# Designing a minibinder for a Faustovirus HIG1 domain-containing protein

The target is the HIG1 domain-containing protein from Faustovirus.

Target sequence: MENINAGLKSAQITALSHYVDKWHRYHDYTVLTFFGSSLIMGATSALQWVRHRKLRADFTAAQYHRTVLRTARFGTVIAASWALIESYQRVLPHCQSRLITLKAQTKD

Starting binder sequence: MKKLILIFLLGQLKGLAIVAKIIEKIYKEEEEEIEEIRKKFGEGDEEVEEYVEEIKEIIKKSKEDSEKMISEKKSKITKIIVEIISA

All structures and binding outcomes here are computed predictions, and none has been measured.

## The first helix near target Thr76, and the second helix

The first design carries K14L, and its predicted affinity falls far below that of the starting binder, which remains the reference. Binder Lys14 only grazes target Thr76, yet with leucine there, the binder cannot be placed reliably on the target. So slight a contact does not explain so large a loss.

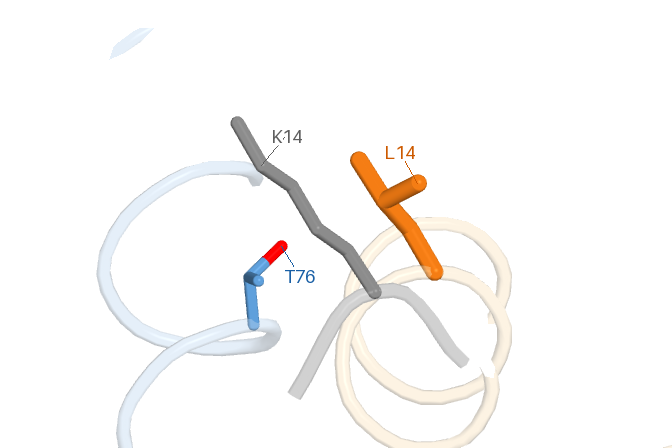
K14L beside target Thr76, with the old side chain in gray, the new one in orange and the target in blue. Only one of the repeated predictions is pictured each time, with dashes for its possible hydrogen bonds; a bond that most other predictions lack is treated as absent in the text.

A binder carrying Y51V and S66Q is predicted to outperform the reference, and takes its place. On the binder's second helix, Val51 keeps the tyrosine's contacts with target Leu8 and Gln12. Binder Gln66 still lies against target Ser87, but the longer side chain also hydrogen-bonds to that residue's backbone and reaches target Trp23. This reach may explain the gain, although neither mutation is tested alone.

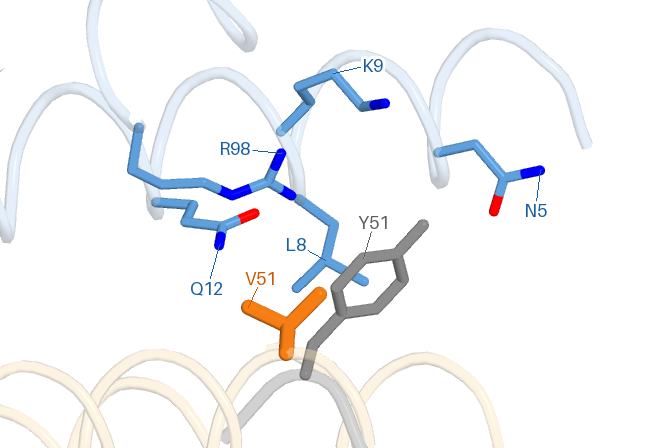
Y51V with target Leu8, Lys9 and Gln12.

## The middle of the interface, around target Tyr19 and Trp23

As a result of I23F, much of the predicted affinity is lost, and the mutation is dropped. Binder Ile23, on the first helix, only brushes target Trp23 and Ser87, whereas phenylalanine presses against both, as well as Leu84 and Tyr88. Meanwhile, binder Ile22 loses target Tyr26 and Leu84, and binder Ile26 loses target Lys22. The ring seems to make its contacts at its neighbours' expense.

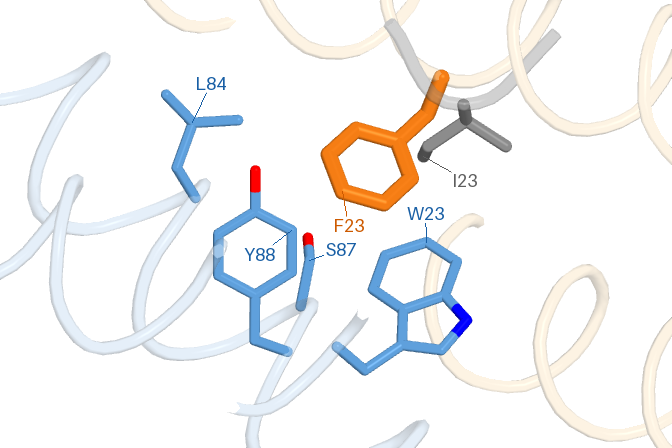
I23F among target Trp23, Leu84, Ser87 and Tyr88.

In silico, the design with I22M and I59F binds on par with the reference, which stays. Binder Met22 keeps target Leu84 but gives up Tyr26, and binder Phe59 meets target Tyr19 as isoleucine does. Both positions remain hydrophobic, and neither finds a new partner.

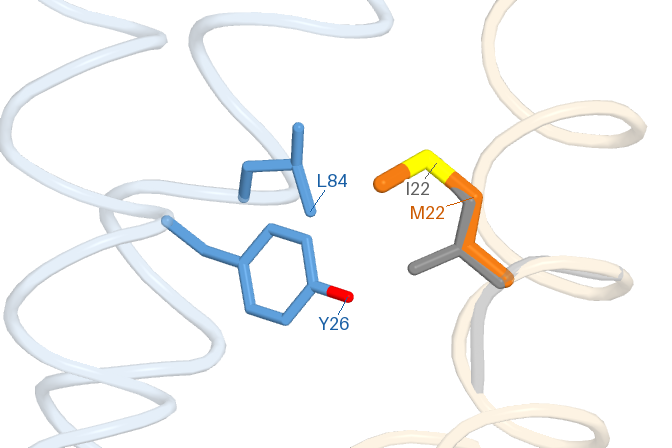
I22M with target Tyr26 and Leu84.

With E30M, the binder is expected to bind better than the reference, and the mutation is carried forward. Binder Glu30, on the first helix, rests on target Tyr19 and forms a salt bridge with target Lys22. Methionine gives up the charge pair but lies against target Ala15, Tyr19 and Lys22, while binder Ile22 and Ile23 settle onto target Trp23. A flexible nonpolar chain plausibly suits this surface, made of a methyl group, a ring and a lysine's hydrocarbon stem, better than a carboxylate that must shed water.

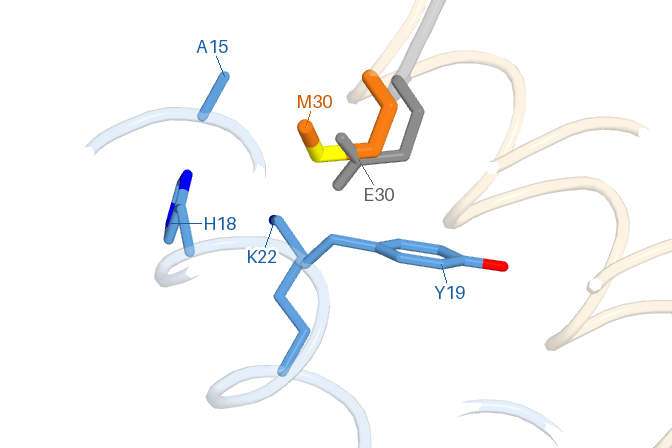
E30M with target Ala15, His18, Tyr19 and Lys22.

K25Q and I55Q together bring neither gain nor loss in computed affinity, so neither is kept. Binder position 25 has no lasting contact with the target as either residue. On the second helix, Ile55 touches target Gln12 and Ala15, while glutamine keeps only Gln12 and hydrogen-bonds to its backbone. The new bond may simply offset the lost nonpolar contact.

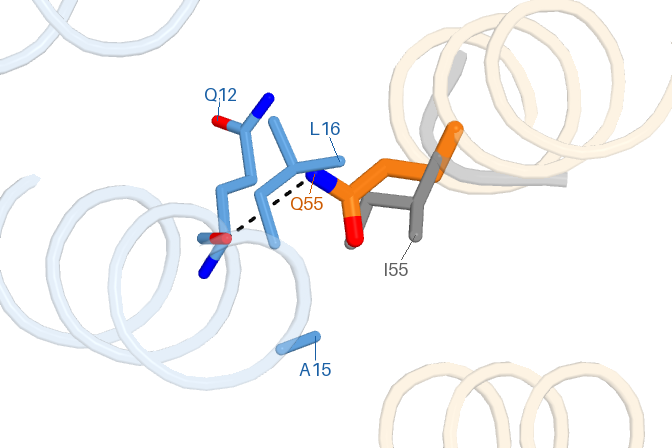
I55Q with target Gln12, Ala15 and Leu16.

## The first helix along target Val68 to Ser87

Modelled affinity with I7V and V51Y is level with that of the reference, which is retained. Binder Val7 reaches the same target residues as isoleucine: Val68, Thr71 and Ala72. The restored binder Tyr51 touches target Leu8 and Lys9 instead of Leu8 and Gln12. That this reversal is tolerated hints that S66Q drives the earlier gain, though the accompanying I7V leaves some doubt.

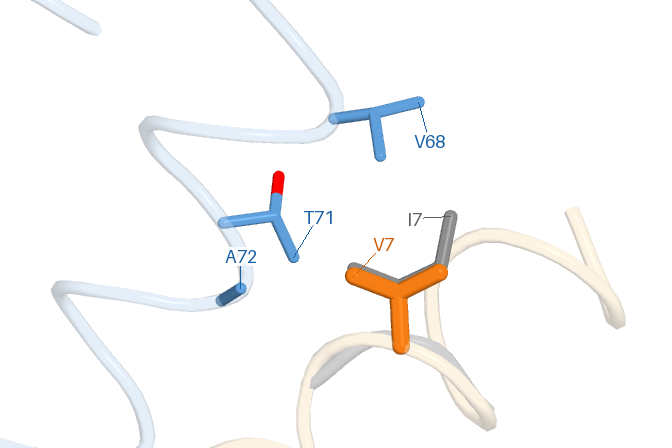
I7V with target Val68, Thr71 and Ala72.

The binder carrying F8E and I23V is predicted to bind far more weakly than the reference, and is set aside. Binder Phe8 covers target Thr71, Phe74, Gly75 and Ile78, but glutamate holds no stable contact, and the binder adopts a different pose. Binder position 23 leaves target Trp23 and, as valine, only skims Ala83, Leu84 and Ser87. A charge facing a largely nonpolar patch is a likely cause, but the two mutations cannot be separated.

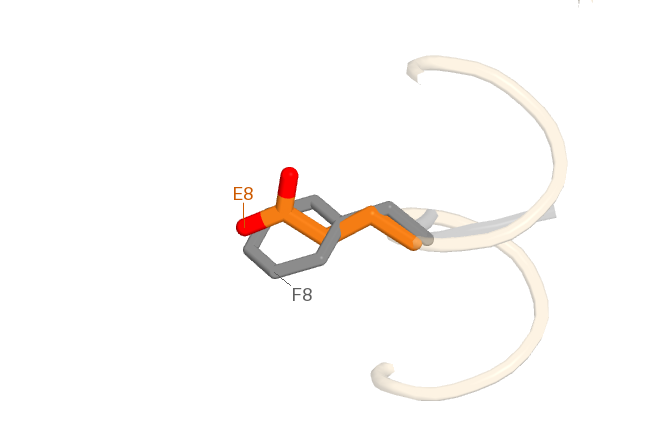
F8E, with the old binder laid onto the new pose and no target residue close enough to draw.

K14R leaves predicted affinity about where it is, and the reference stands. Binder Arg14, like lysine, makes only glancing contact with target Thr76. Set beside the leucine result, this suggests a preference for a long, positively charged or polar side chain, for reasons the contacts do not reveal.

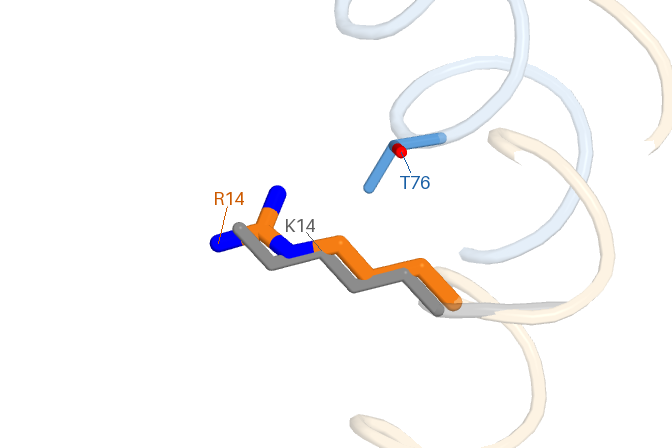
K14R beside target Thr76.

The computed affinity of the design with V19A and I59V is comparable to that of the reference, so neither mutation is adopted. Binder Val19 sits against target Ala80, Ala83 and Leu84, of which alanine keeps only Leu84. Binder position 59 still reaches target Tyr19 as valine. Binder Ile22 picks up target Leu84, perhaps compensating for the smaller side chains.

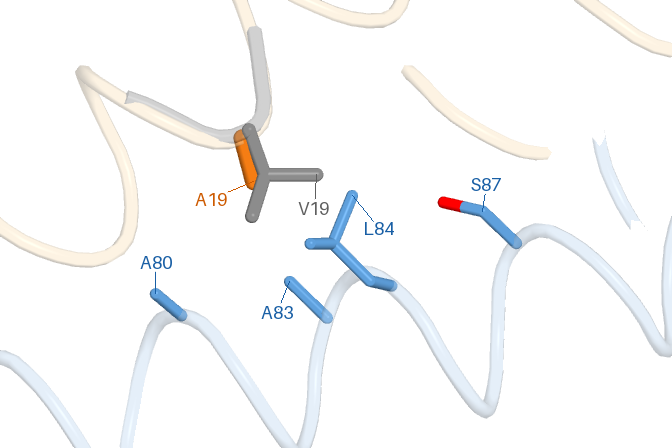
V19A with target Ala80, Ala83, Leu84 and Ser87.

Pairing V19A with L16M also gives a binder predicted to match the reference, without replacing it. Binder Ala19 again retains only target Leu84, while binder Met16 extends the leucine's contact with target Ala79 to Trp82 and Ala83. A smaller residue at position 19 thus appears tolerable in both pairings.

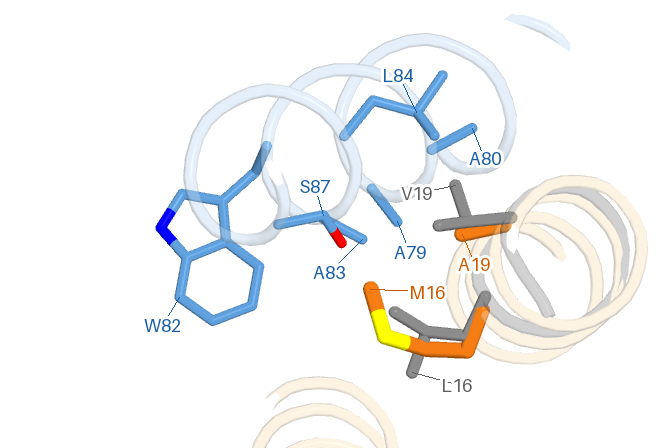
V19A and L16M with target Ala79, Ala80, Trp82, Ala83 and Leu84.

V19W causes a large loss of modelled affinity and is discarded. Binder Trp19 keeps target Ala83 and Leu84, loses Ala80, and adds Trp23 and Ser87, with a hydrogen bond to the serine. However, binder Ile22 parts from target Trp23, and binder Ile26 from target Lys22. As with I23F, a bulky ring probably crowds a place where the helices already lie close together.

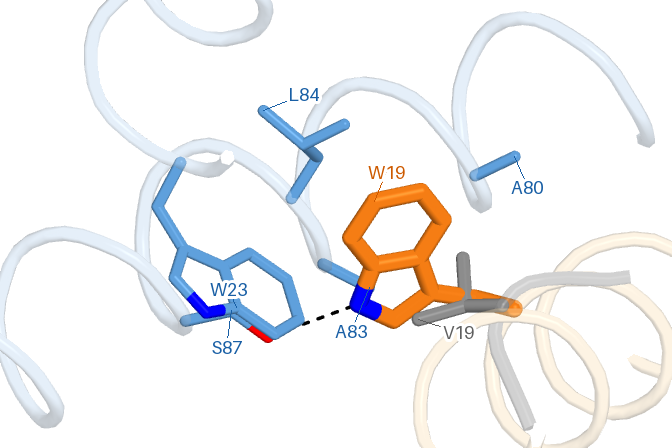
V19W among target Trp23, Ala80, Ala83, Leu84 and Ser87.

## Contacts on either side of the centre

In silico, affinity with I22M and E29D is about the same as that of the reference, which is kept. Binder Met22 holds target Tyr26 and trades Trp23 for Leu84. Binder Asp29, though shorter than glutamate, preserves the salt bridge with target Lys22, so this pairing seems to accept either acid.

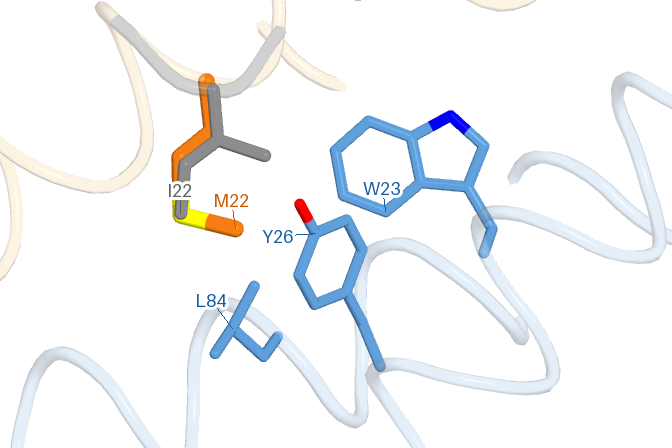
I22M with target Trp23, Tyr26 and Leu84.

The binder carrying G11S and E33K surpasses the reference in predicted binding and becomes the new reference. Binder Gly11 hydrogen-bonds to target Thr76 through its backbone. Serine keeps a backbone bond to Thr76, fits against target Ala72 and Gly75, and uses its hydroxyl to bond with the backbone of Ala72 and Thr76. Farther along the first helix, Lys33 stays against target His18 but loses the glutamate's hydrogen bond to it. A small polar group fitting a tight junction is an appealing explanation, but neither mutation can be credited alone.

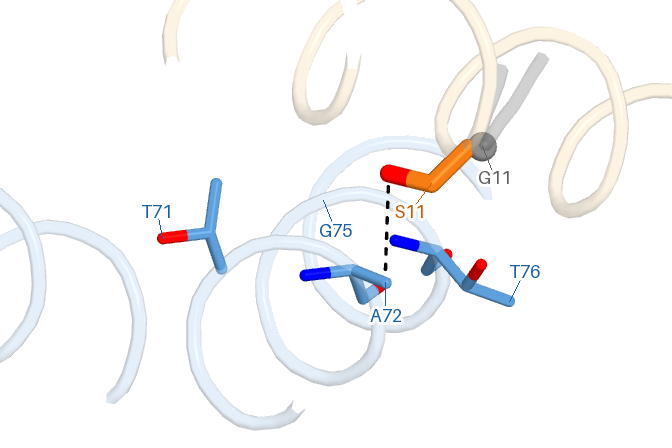
G11S with target Thr71, Ala72, Gly75 and Thr76.

As a result of F8I and E47S, predicted affinity is lost, and the reference is unchanged. Binder Phe8 now spans target Met41, Thr71, Gly75 and Ile78, whereas isoleucine reaches only Thr71. Binder position 47 is marginal either way, brushing target Asn5 and Leu8 as glutamate and only Leu8 as serine. Losing the broad ring is the likelier cause, though it is not isolated.

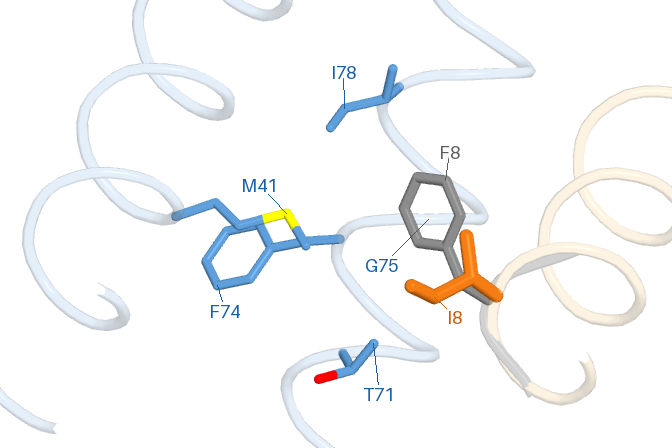
F8I with target Met41, Thr71, Phe74, Gly75 and Ile78.

With I37F and F41E, computed affinity declines relative to the reference, and neither mutation is kept. Binder position 37 touches target Ala11 as either residue. Binder Phe41, late in the first helix, lies over target Gly7, Leu8 and Ala11, while glutamate finds no steady partner. A carboxylate probably cannot stand in for a ring on this nonpolar surface, although I37F may share in the loss.

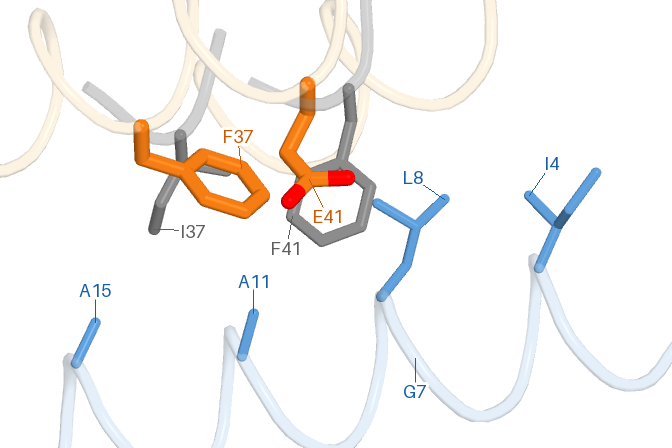
I37F and F41E with target Ile4, Gly7, Leu8, Ala11 and Ala15.

## The interface as a whole

The best design carries G11S, E30M, E33K, Y51V and S66Q. It is predicted to bind far better than the starting binder, and its interface is modelled with confidence.

Final binder sequence: MKKLILIFLLSQLKGLAIVAKIIEKIYKEMEEKIEEIRKKFGEGDEEVEEVVEEIKEIIKKSKEDQEKMISEKKSKITKIIVEIISA

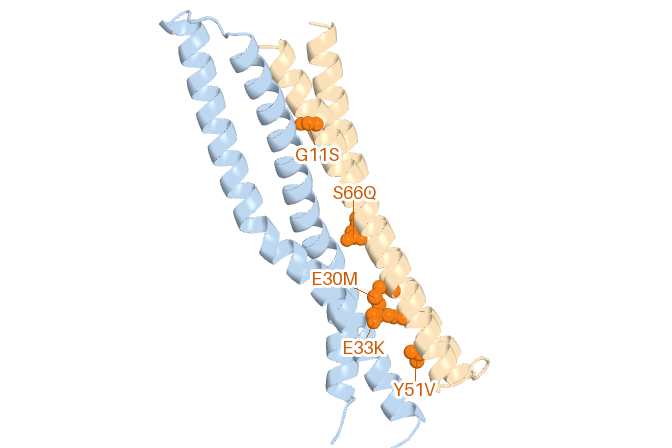
The final complex, with the target in pale blue, the binder in pale orange and the side chains that differ from the start as orange spheres.

The predictions favor a first helix with an aromatic ring toward each end: binder Phe8 on the patch around target Gly75 and Ile78, and binder Phe41 over target Gly7, Leu8 and Ala11. Between them, they favor aliphatic side chains at binder positions 19, 22 and 23, and methionine rather than glutamate at position 30, the only gain traced to a single mutation. Polar residues that reach the target's backbone, binder Ser11 and Gln66, each belong to a favored pair of mutations.

On the second helix, binder position 59 accepts hydrophobic residues of different sizes against target Tyr19, and positions 51 and 55 also appear permissive. The final model pairs binder Glu29, Glu54, Asp65 and Lys73 with target Lys22, Arg98, Arg90 and Glu86, respectively, although no design tests removing these charges.

The predictions disfavor leucine in place of the basic residue at binder position 14 and, judging from paired mutations, glutamate at 8 or 41 and isoleucine at 8. They also strongly disfavor tryptophan at 19 and phenylalanine at 23, where compact side chains seem to leave room for their neighbours to reach the target.